Q: The starting design is a 64-residue minibinder against a bacterial Zn-ribbon domain-containing OB-fold protein. How does it sit?

Target: MTTTEAVRPLLPVIEPNDGHPYVAGSRCKACGHTYVGTRDVCAKCTARDAMEHVQLAETGKVWAWTVVHRSFPGVATPFVDVIVDLDDGAHIKGTLVDVEPDAVTPDMPVRMVFREVIPAGADKPYLTYLFVPAQGAAA

Starting design: QLSMTFIFELPDGDYIEITAHMSKPFDEDDDDDDREKRRLLFAMILEQVAFYPGVKVHVTIHNH

The two are predicted to dock like this:
């Protein structure tokens, strides 16, 4: 690292990985189900000691969304919150940007992007992830 | 299109209306996968009202 300070992750599940960030996940070796973050017991099959660390998929489809019109002071609204079915089977909550809120559709293809942001009330940037529309239609 | 509308009644009599949209309904067979999605959905909605103490919740489910 040649910089004086690395940007802190906004969430514990975000691994900075020396400039190659990813979201940490857990995959059950017994049944194959994948979760966001660290987990000791598989919620699907109840296996213990079967969870392995993985980097989550960075593409998926919107399962649920809401347009947020009210938030903490200093947070710009409206913005779109989503729950994404990632391609590896994990489910993750995030913010969808680069889309008009009324243009969001069921199963919209999205991809994860990592950005530095300054949260409302904070005086320095943090590393987070956002979702953007995938370029699937253009392909 | 499936949606759930959450109406939060504030102590002063005002309301906050939040609509969540879903690509498909929850599985009626009570799949553990749907339990995780259910948790995330409610967390996504409740975070929007976390700074309003004393809020009452009314839920209306709309099918199209």
């Amino acid at each position: 690292m040649t910089t004086t300070e690395a940007v802190r992750p906004l969430l514990p599940v975000i691994e900075p990985n020396d400039g190659h960030p990813y979201v940490a996940g857990s995959r059950c070796k017994a049944c194959g189900h994948t979760y966001v973050g660290t987990r000791d017991v598989c919620a699907k099959c109840t296996a213990r000691d079967a969870m392995e660390h993985v980097q989550l998929a960075e593409t998926g489809k919107v399962w649920a969304w809401t347009v947020v019109h009210r938030s903490f002071p200093g947070v710009a609204t409206p913005f779109v919150d989503v729950i994404v079915d990632l391609d590896d089977g994990a489910h993750i909550k995030g913010t969808l940007v680069d889309v008009e809120p009324d243009a969001v559709t069921p199963d919209m293809p999205v991809r994860m992007v990592f950005r530095e942001v300054i949260p409302a009330g904070a005086d320095k940037p943090y590393l987070t992830y956002l979702f953007v529309p995938a370029q699937g239609a253009a392909a | 299109q499936l949606s759930m509308t959450f109406i939060f009644e504030l102590p002063d009599g005002d309301y906050i209306e939040i609509t969540a949209h879903m690509s498909k309904p929850f599985d009626e067979d009570d799949d553990d996968d749907d339990r995780e999605k259910r948790r995330l959905l409610f967390a996504m909605i409740l975070e929007q009202v976390a700074f309003y103490p004393g809020v009452k919740v009314h839920v209306t489910i709309h099918n199209h």

A: Its second strand pairs with the target's backbone at W65. Its helix lays L40, L41, M44 and I45 across target W63, T66 and I83, while binder K37 and E47 form salt bridges with target D85 and K93, respectively. Every structure here, and every gain, loss or lack of change, is computed rather than measured.

Q: The first trial mutates the binder with Y15E and H21L. Y15 has no steady contact, while H21 pairs with and rests against target W65. What happens?

A: Predicted affinity is about the same. L21 keeps both interactions, probably because backbone pairing needs no particular side chain, and E15 stays unengaged.

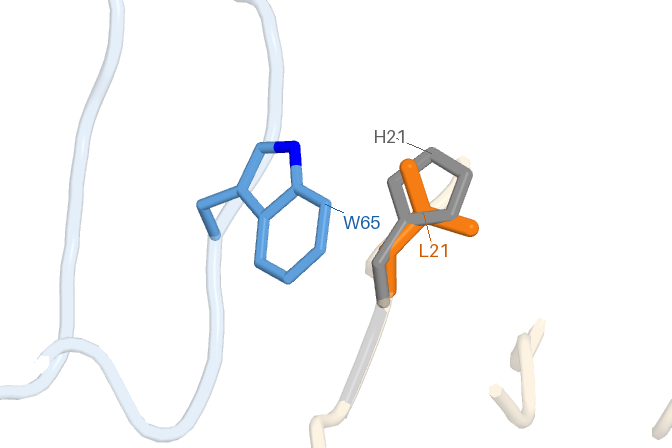
H21L is shown beside target W65, with the old side chain gray, the new one orange and the target blue. Here and below, any dashes link polar atoms that lie close in one sampled model; some don't hold up in repeat predictions, and the text doesn't count them.

Q: What about D33R and K37T? D33 hydrogen-bonds to target H33 and H91, and K37 touches target W63 and H91 besides bridging to D85.

A: Predicted binding hardly changes. R33 lies against both histidines, and T37 trades the salt bridge for a hydrogen bond to target H91, which may compensate.

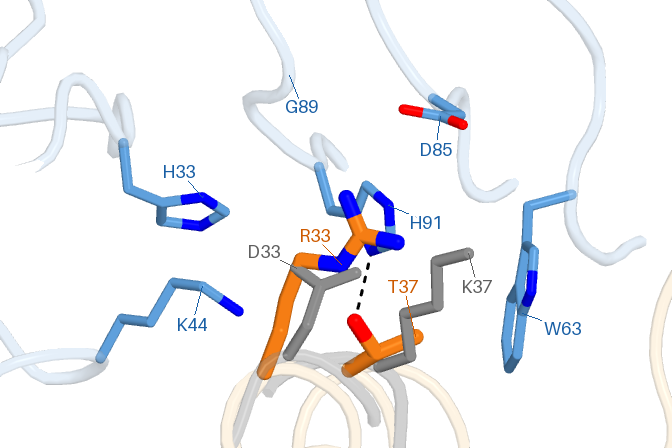
K37T and D33R appear with target H33, W63, D85 and H91.

Q: And K24M with L46F? K24 leans on target W63, and L46 has no lasting contact.

A: The predicted effect is neutral. M24 hydrogen-bonds to target W63 through its backbone, perhaps offsetting contacts lost by binder S23. F46 finds no partner.

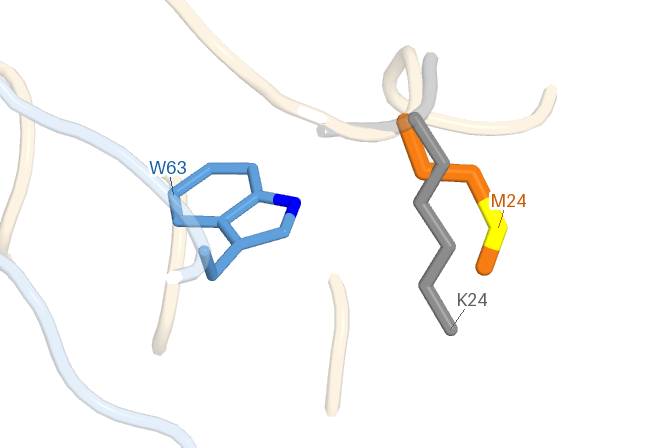
K24M is drawn beside target W63.

Q: Next come D33Q and M44H. D33 bonds to the target histidines, and M44 nestles among target W65, T66, D81, V82, I83 and K93.

A: Predicted affinity decreases. Q33 keeps the hydrogen bonds, but H44 touches only target D81. A rigid, polar ring likely fits this pocket less well than flexible methionine.

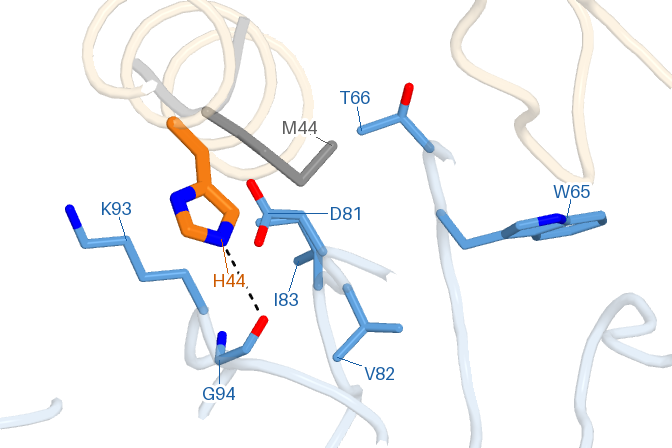
M44H is shown among target W65, T66, D81, I83 and K93.

Q: How do I16Y and K37Q fare? I16 touches target R70, and K37 bridges to target D85.

A: They leave predicted affinity about level. Y16 adds a hydrogen bond to the backbone of target R70. Q37 hydrogen-bonds to target D85, suggesting that the charge is dispensable.

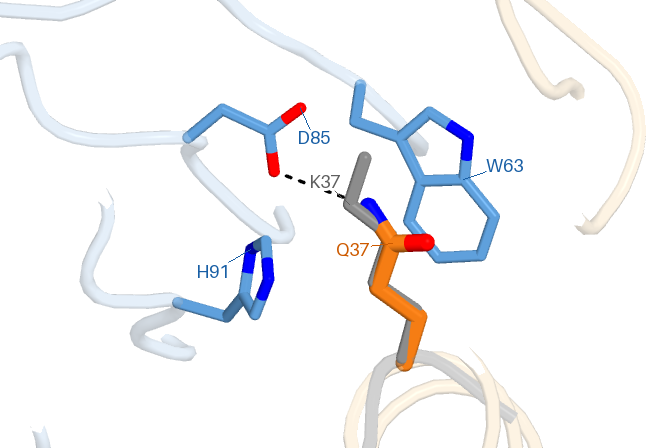
K37Q appears with target W63, D85 and H91.

Q: What of D32L and M44R? D32 grazes target A43 and K44, while M44 fills its pocket.

A: The pair is predicted to diminish binding. L32 settles against both neighbours. R44 forms a salt bridge with target D81 but loses the other pocket contacts and sits near positive target K93. Lost packing and repulsion probably outweigh the bridge.

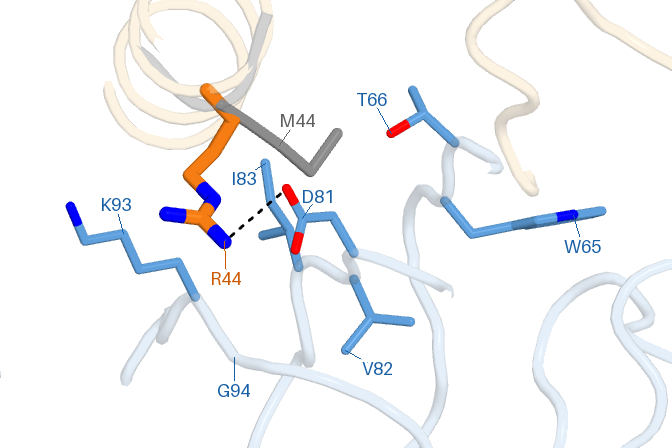
M44R is drawn with target T66, D81, I83 and K93.

Q: And M22I with L41F? Both original residues touch target W63, and L41 also meets target I83.

A: Predicted affinity holds steady, so the starting design remains the current lead. Both replacements contact target W63 and A64, a surface that seems to accept varied hydrophobic shapes.

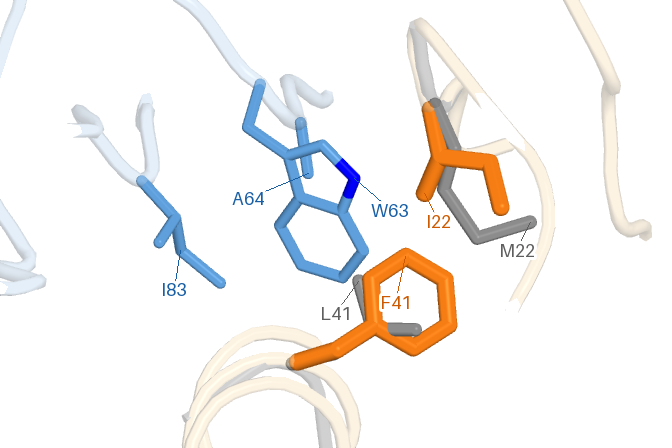
L41F and M22I appear with target W63, A64 and I83.

Q: What about Q1S and V49A? Q1 only brushes target W65, and V49 has no steady contact.

A: Predicted affinity increases, and both mutations carry forward into the current lead. Neither new residue steadily touches the target. Elsewhere, binder F51 gains a backbone hydrogen bond to target R70, and binder M44 reaches target A64, though other packing is lost. Any benefit looks indirect, and the contacts do not settle its cause.

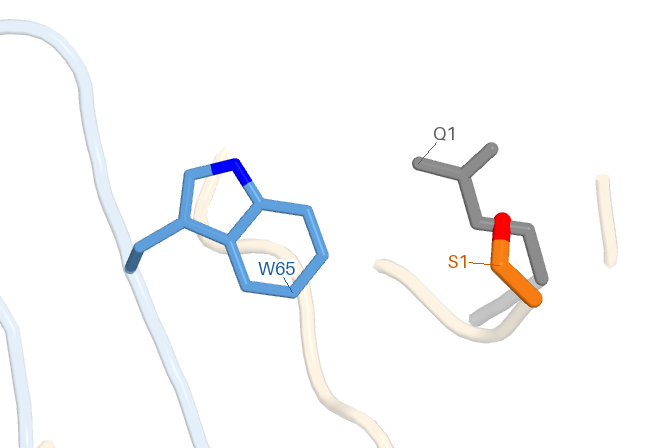
Q1S is shown with target W65.

Q: Now take D33Y and Y52K. In the current lead, D33 bonds to target H91 and Y52 rests on target R70.

A: Here predicted affinity decreases. Y33 hydrogen-bonds to target G89 and H91, but K52 loses contact, and binder F51 loses its bond to target R70. Lysine may be a poor neighbour for that arginine, though its effect is not isolated.

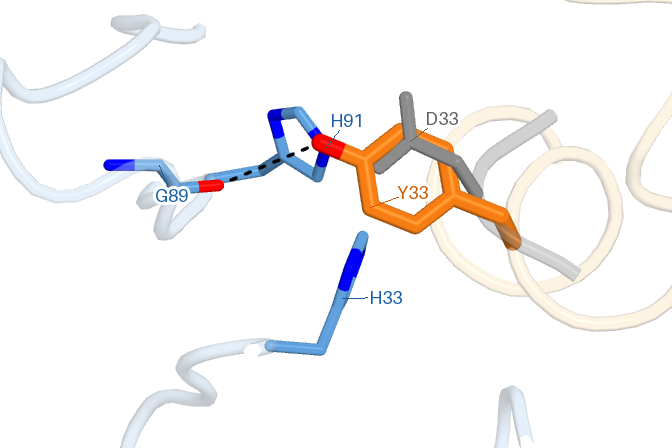
D33Y appears with target H33, G89 and H91.

Q: What do M22E and I45Q do? M22 lies against target W63, and I45 against target T66.

A: They are predicted to diminish binding sharply. Q45 hydrogen-bonds to target T66, but E22 hardly reaches the target. The pose shifts, and binder T19, K24 and F26 lose contacts. Polar groups probably cost too much to bury here.

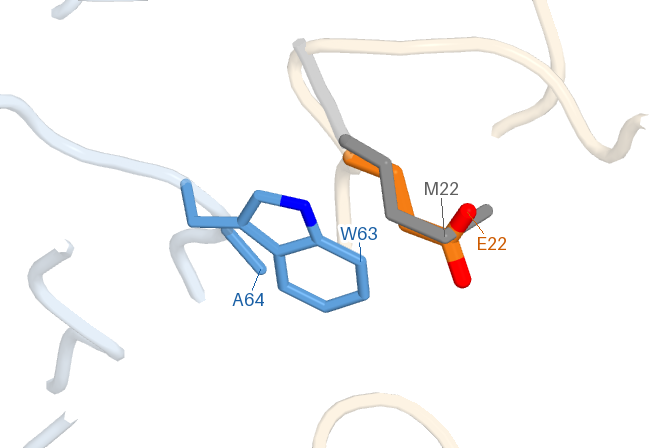
M22E is drawn with target W63 and A64.

Q: And M44L with Y52H? M44 occupies its pocket, and Y52 touches target R70.

A: Predicted affinity decreases. L44 no longer reaches target A64 or W65, perhaps because leucine is shorter and branched. H52 still touches target R70, but binder F51 loses its bond there, so either mutation could contribute.

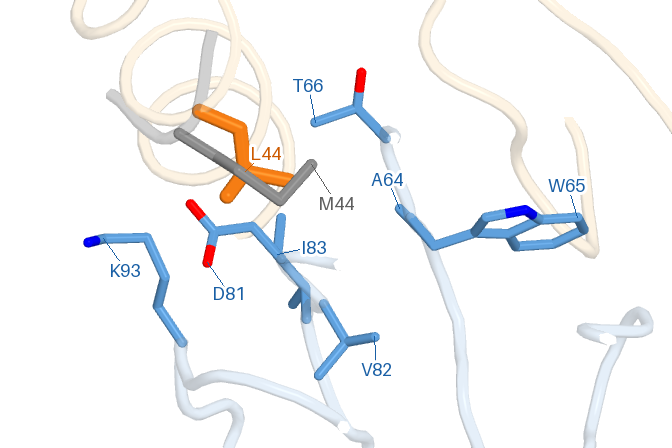
M44L is shown among target A64, W65, T66, I83 and K93.

Q: What about S23P and L46F? S23 hydrogen-bonds to the backbone of target V62, W63 and D107, while L46 has no stable partner.

A: Together they are predicted to boost binding, and both join the current lead. P23 simply rests on target W63, and F46 stays unengaged. The pose shifts, giving binder D14 a salt bridge and binder Y15 a backbone hydrogen bond with target R70. Proline stiffens the loop and lacks a backbone NH, which may favor this arrangement. L46F was neutral alongside K24M, which points toward proline without isolating it.

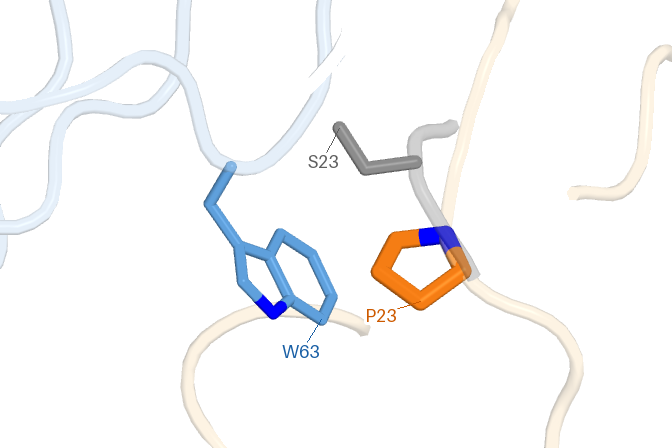
S23P appears beside target W63, with the earlier binder laid onto the variant's pose.

Q: In this pose, I18 touches target T66 and V68, and Y52 touches target F72. What follows from I18V and Y52F?

A: Predicted affinity barely moves. Both keep those contacts, so the extra methyl and the hydroxyl appear unnecessary.

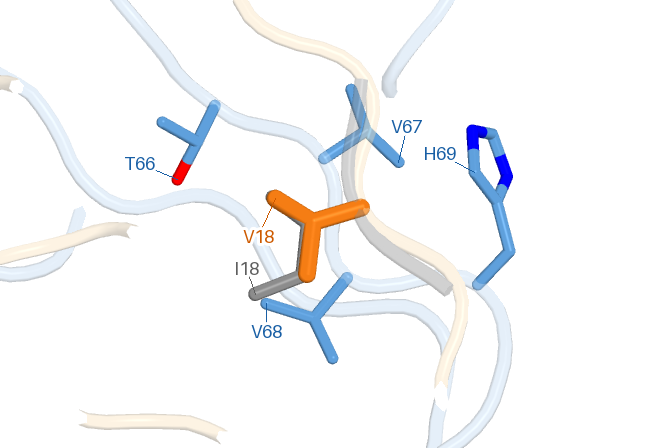
I18V is drawn with target T66, V67, V68 and H69.

Q: And D33L with R38H? D33 now bonds to target H33, and R38 skims target W63.

A: No clear change in binding is predicted. L33 lies against target H33 and K44, and H38 against target W63. New packing may balance the lost hydrogen bond.

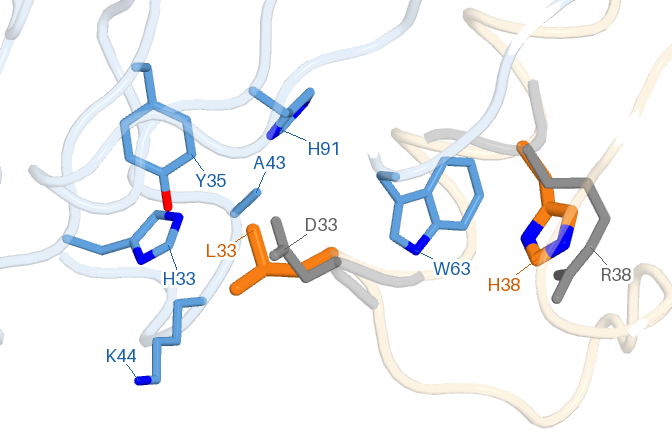
D33L and R38H appear with target H33, K44 and W63.

Q: What of E17N and E36Y? E17 pairs with the backbone of target H69 and R70, and E36 touches target H91.

A: Predicted binding stays much the same. These contacts all persist, consistent with strand pairing that depends on the backbone.

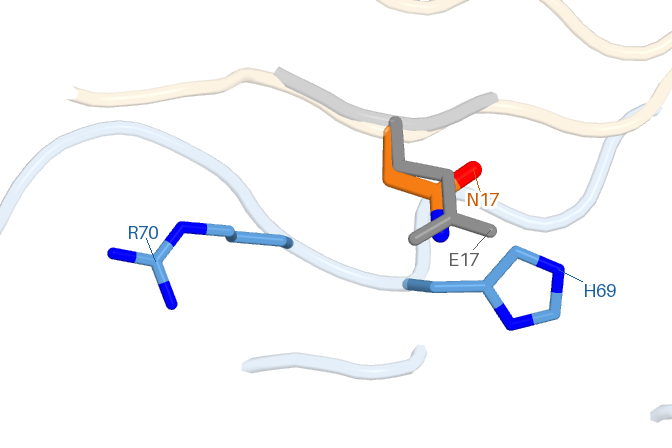
E17N is shown beside target H69 and R70.

Q: E17D changes that same paired residue, along with Q48W. Q48 lies on target V68 and F79. What results?

A: The prediction is neutral. D17 preserves the pairing, and W48 moves to target F72, apparently an even exchange.

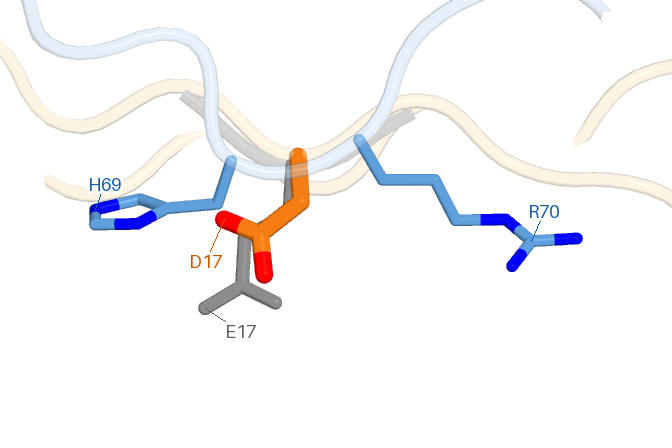
E17D is drawn with target H69 and R70.

Q: How about H21N and L40E? H21 pairs with target W65, and L40 contacts target I83 and K93.

A: Predicted affinity is essentially unchanged. N21 keeps the pairing, while E40 only grazes target I83 and H91, suggesting that the leucine's packing is not essential.

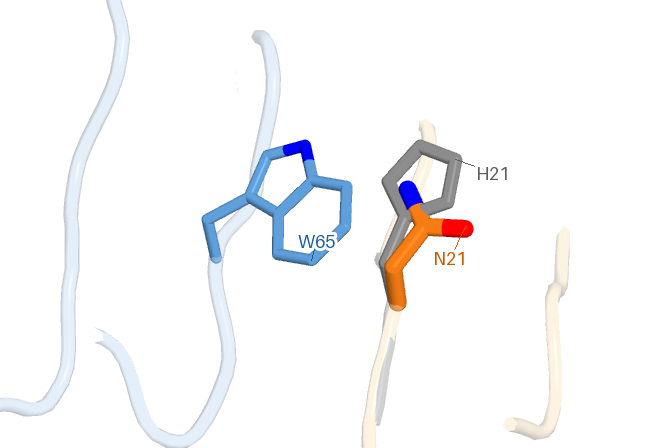
H21N appears beside target W65.

Q: And H21N with R38M, where H21 pairs with target W65 and R38 brushes target W63?

A: Again, predicted affinity stays level. The pairing survives, and M38 settles on target W63, a contact that seems to add little.

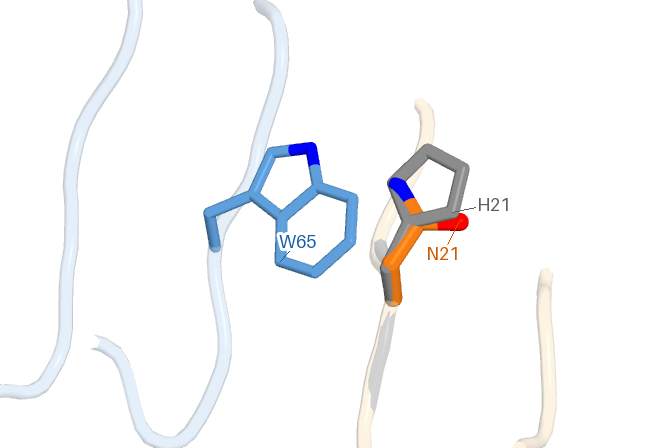
H21N is shown with target W65.

Q: What about I16L and I45E? I16 rests on target S71 and F72, and I45 on target T66.

A: Predicted affinity decreases greatly, and no reliable pose emerges from which to read contacts. Burying a charge at binder position 45 is a plausible cause, given the earlier drop involving I45Q, but I16L cannot be excluded.

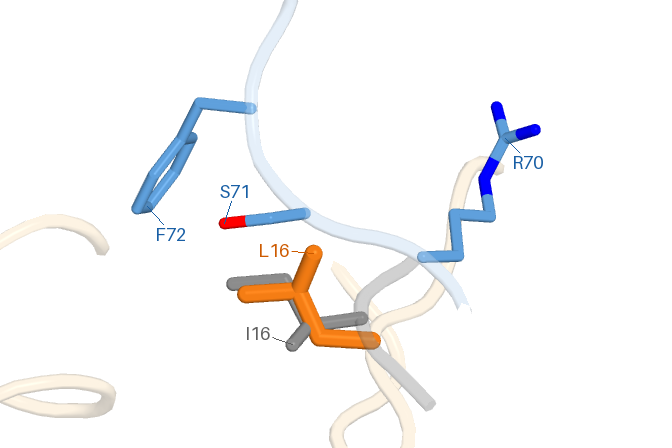
I16L is laid onto the earlier design's pose, with target R70, S71 and F72.

Q: Which design is best overall?

A: The one carrying Q1S, S23P, L46F and V49A, with far higher predicted affinity than the start and a confidently modelled interface.

Final design: SLSMTFIFELPDGDYIEITAHMPKPFDEDDDDDDREKRRLLFAMIFEQAAFYPGVKVHVTIHNH

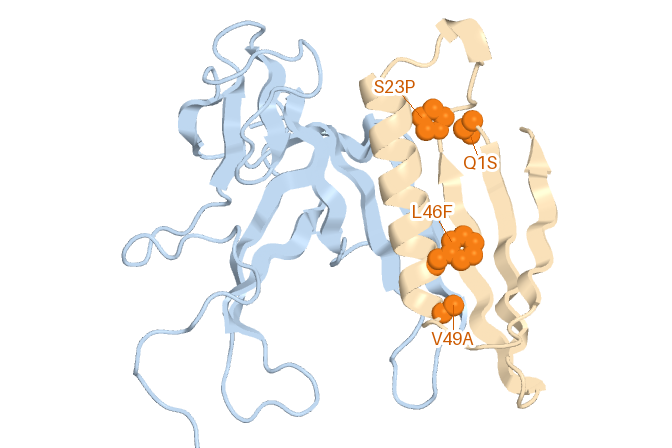
The final complex shows the target in pale blue, the binder in pale orange and the changed side chains as orange spheres.

Q: So what does this target want from a binder?

A: The predictions favor a strand whose positions 17, 19 and 21 pair with the target's backbone from W65 to R70, with considerable side-chain freedom at 17 and 21. In the favored pose, binder P23 sits on target W63, binder D14 bridges to target R70, and binder L10, I16, A50 and Y52 gather around target F72. Tyrosine or phenylalanine suits position 52.

On the binder's helix, they favor flexible methionine at 44, against target D81, I83 and K93, and hydrophobic isoleucine at 45, against target T66. Salt bridges from binder K37 and E47 flank this core, though 37 tolerates neutral polar residues, and 36, 38 and 40 also accept changes.

The predictions argue against histidine, arginine or leucine at binder position 44, polar or charged residues at 45, glutamate at 22, and lysine or histidine at 52. Each warning is an inference, since every one of those mutations comes paired with another.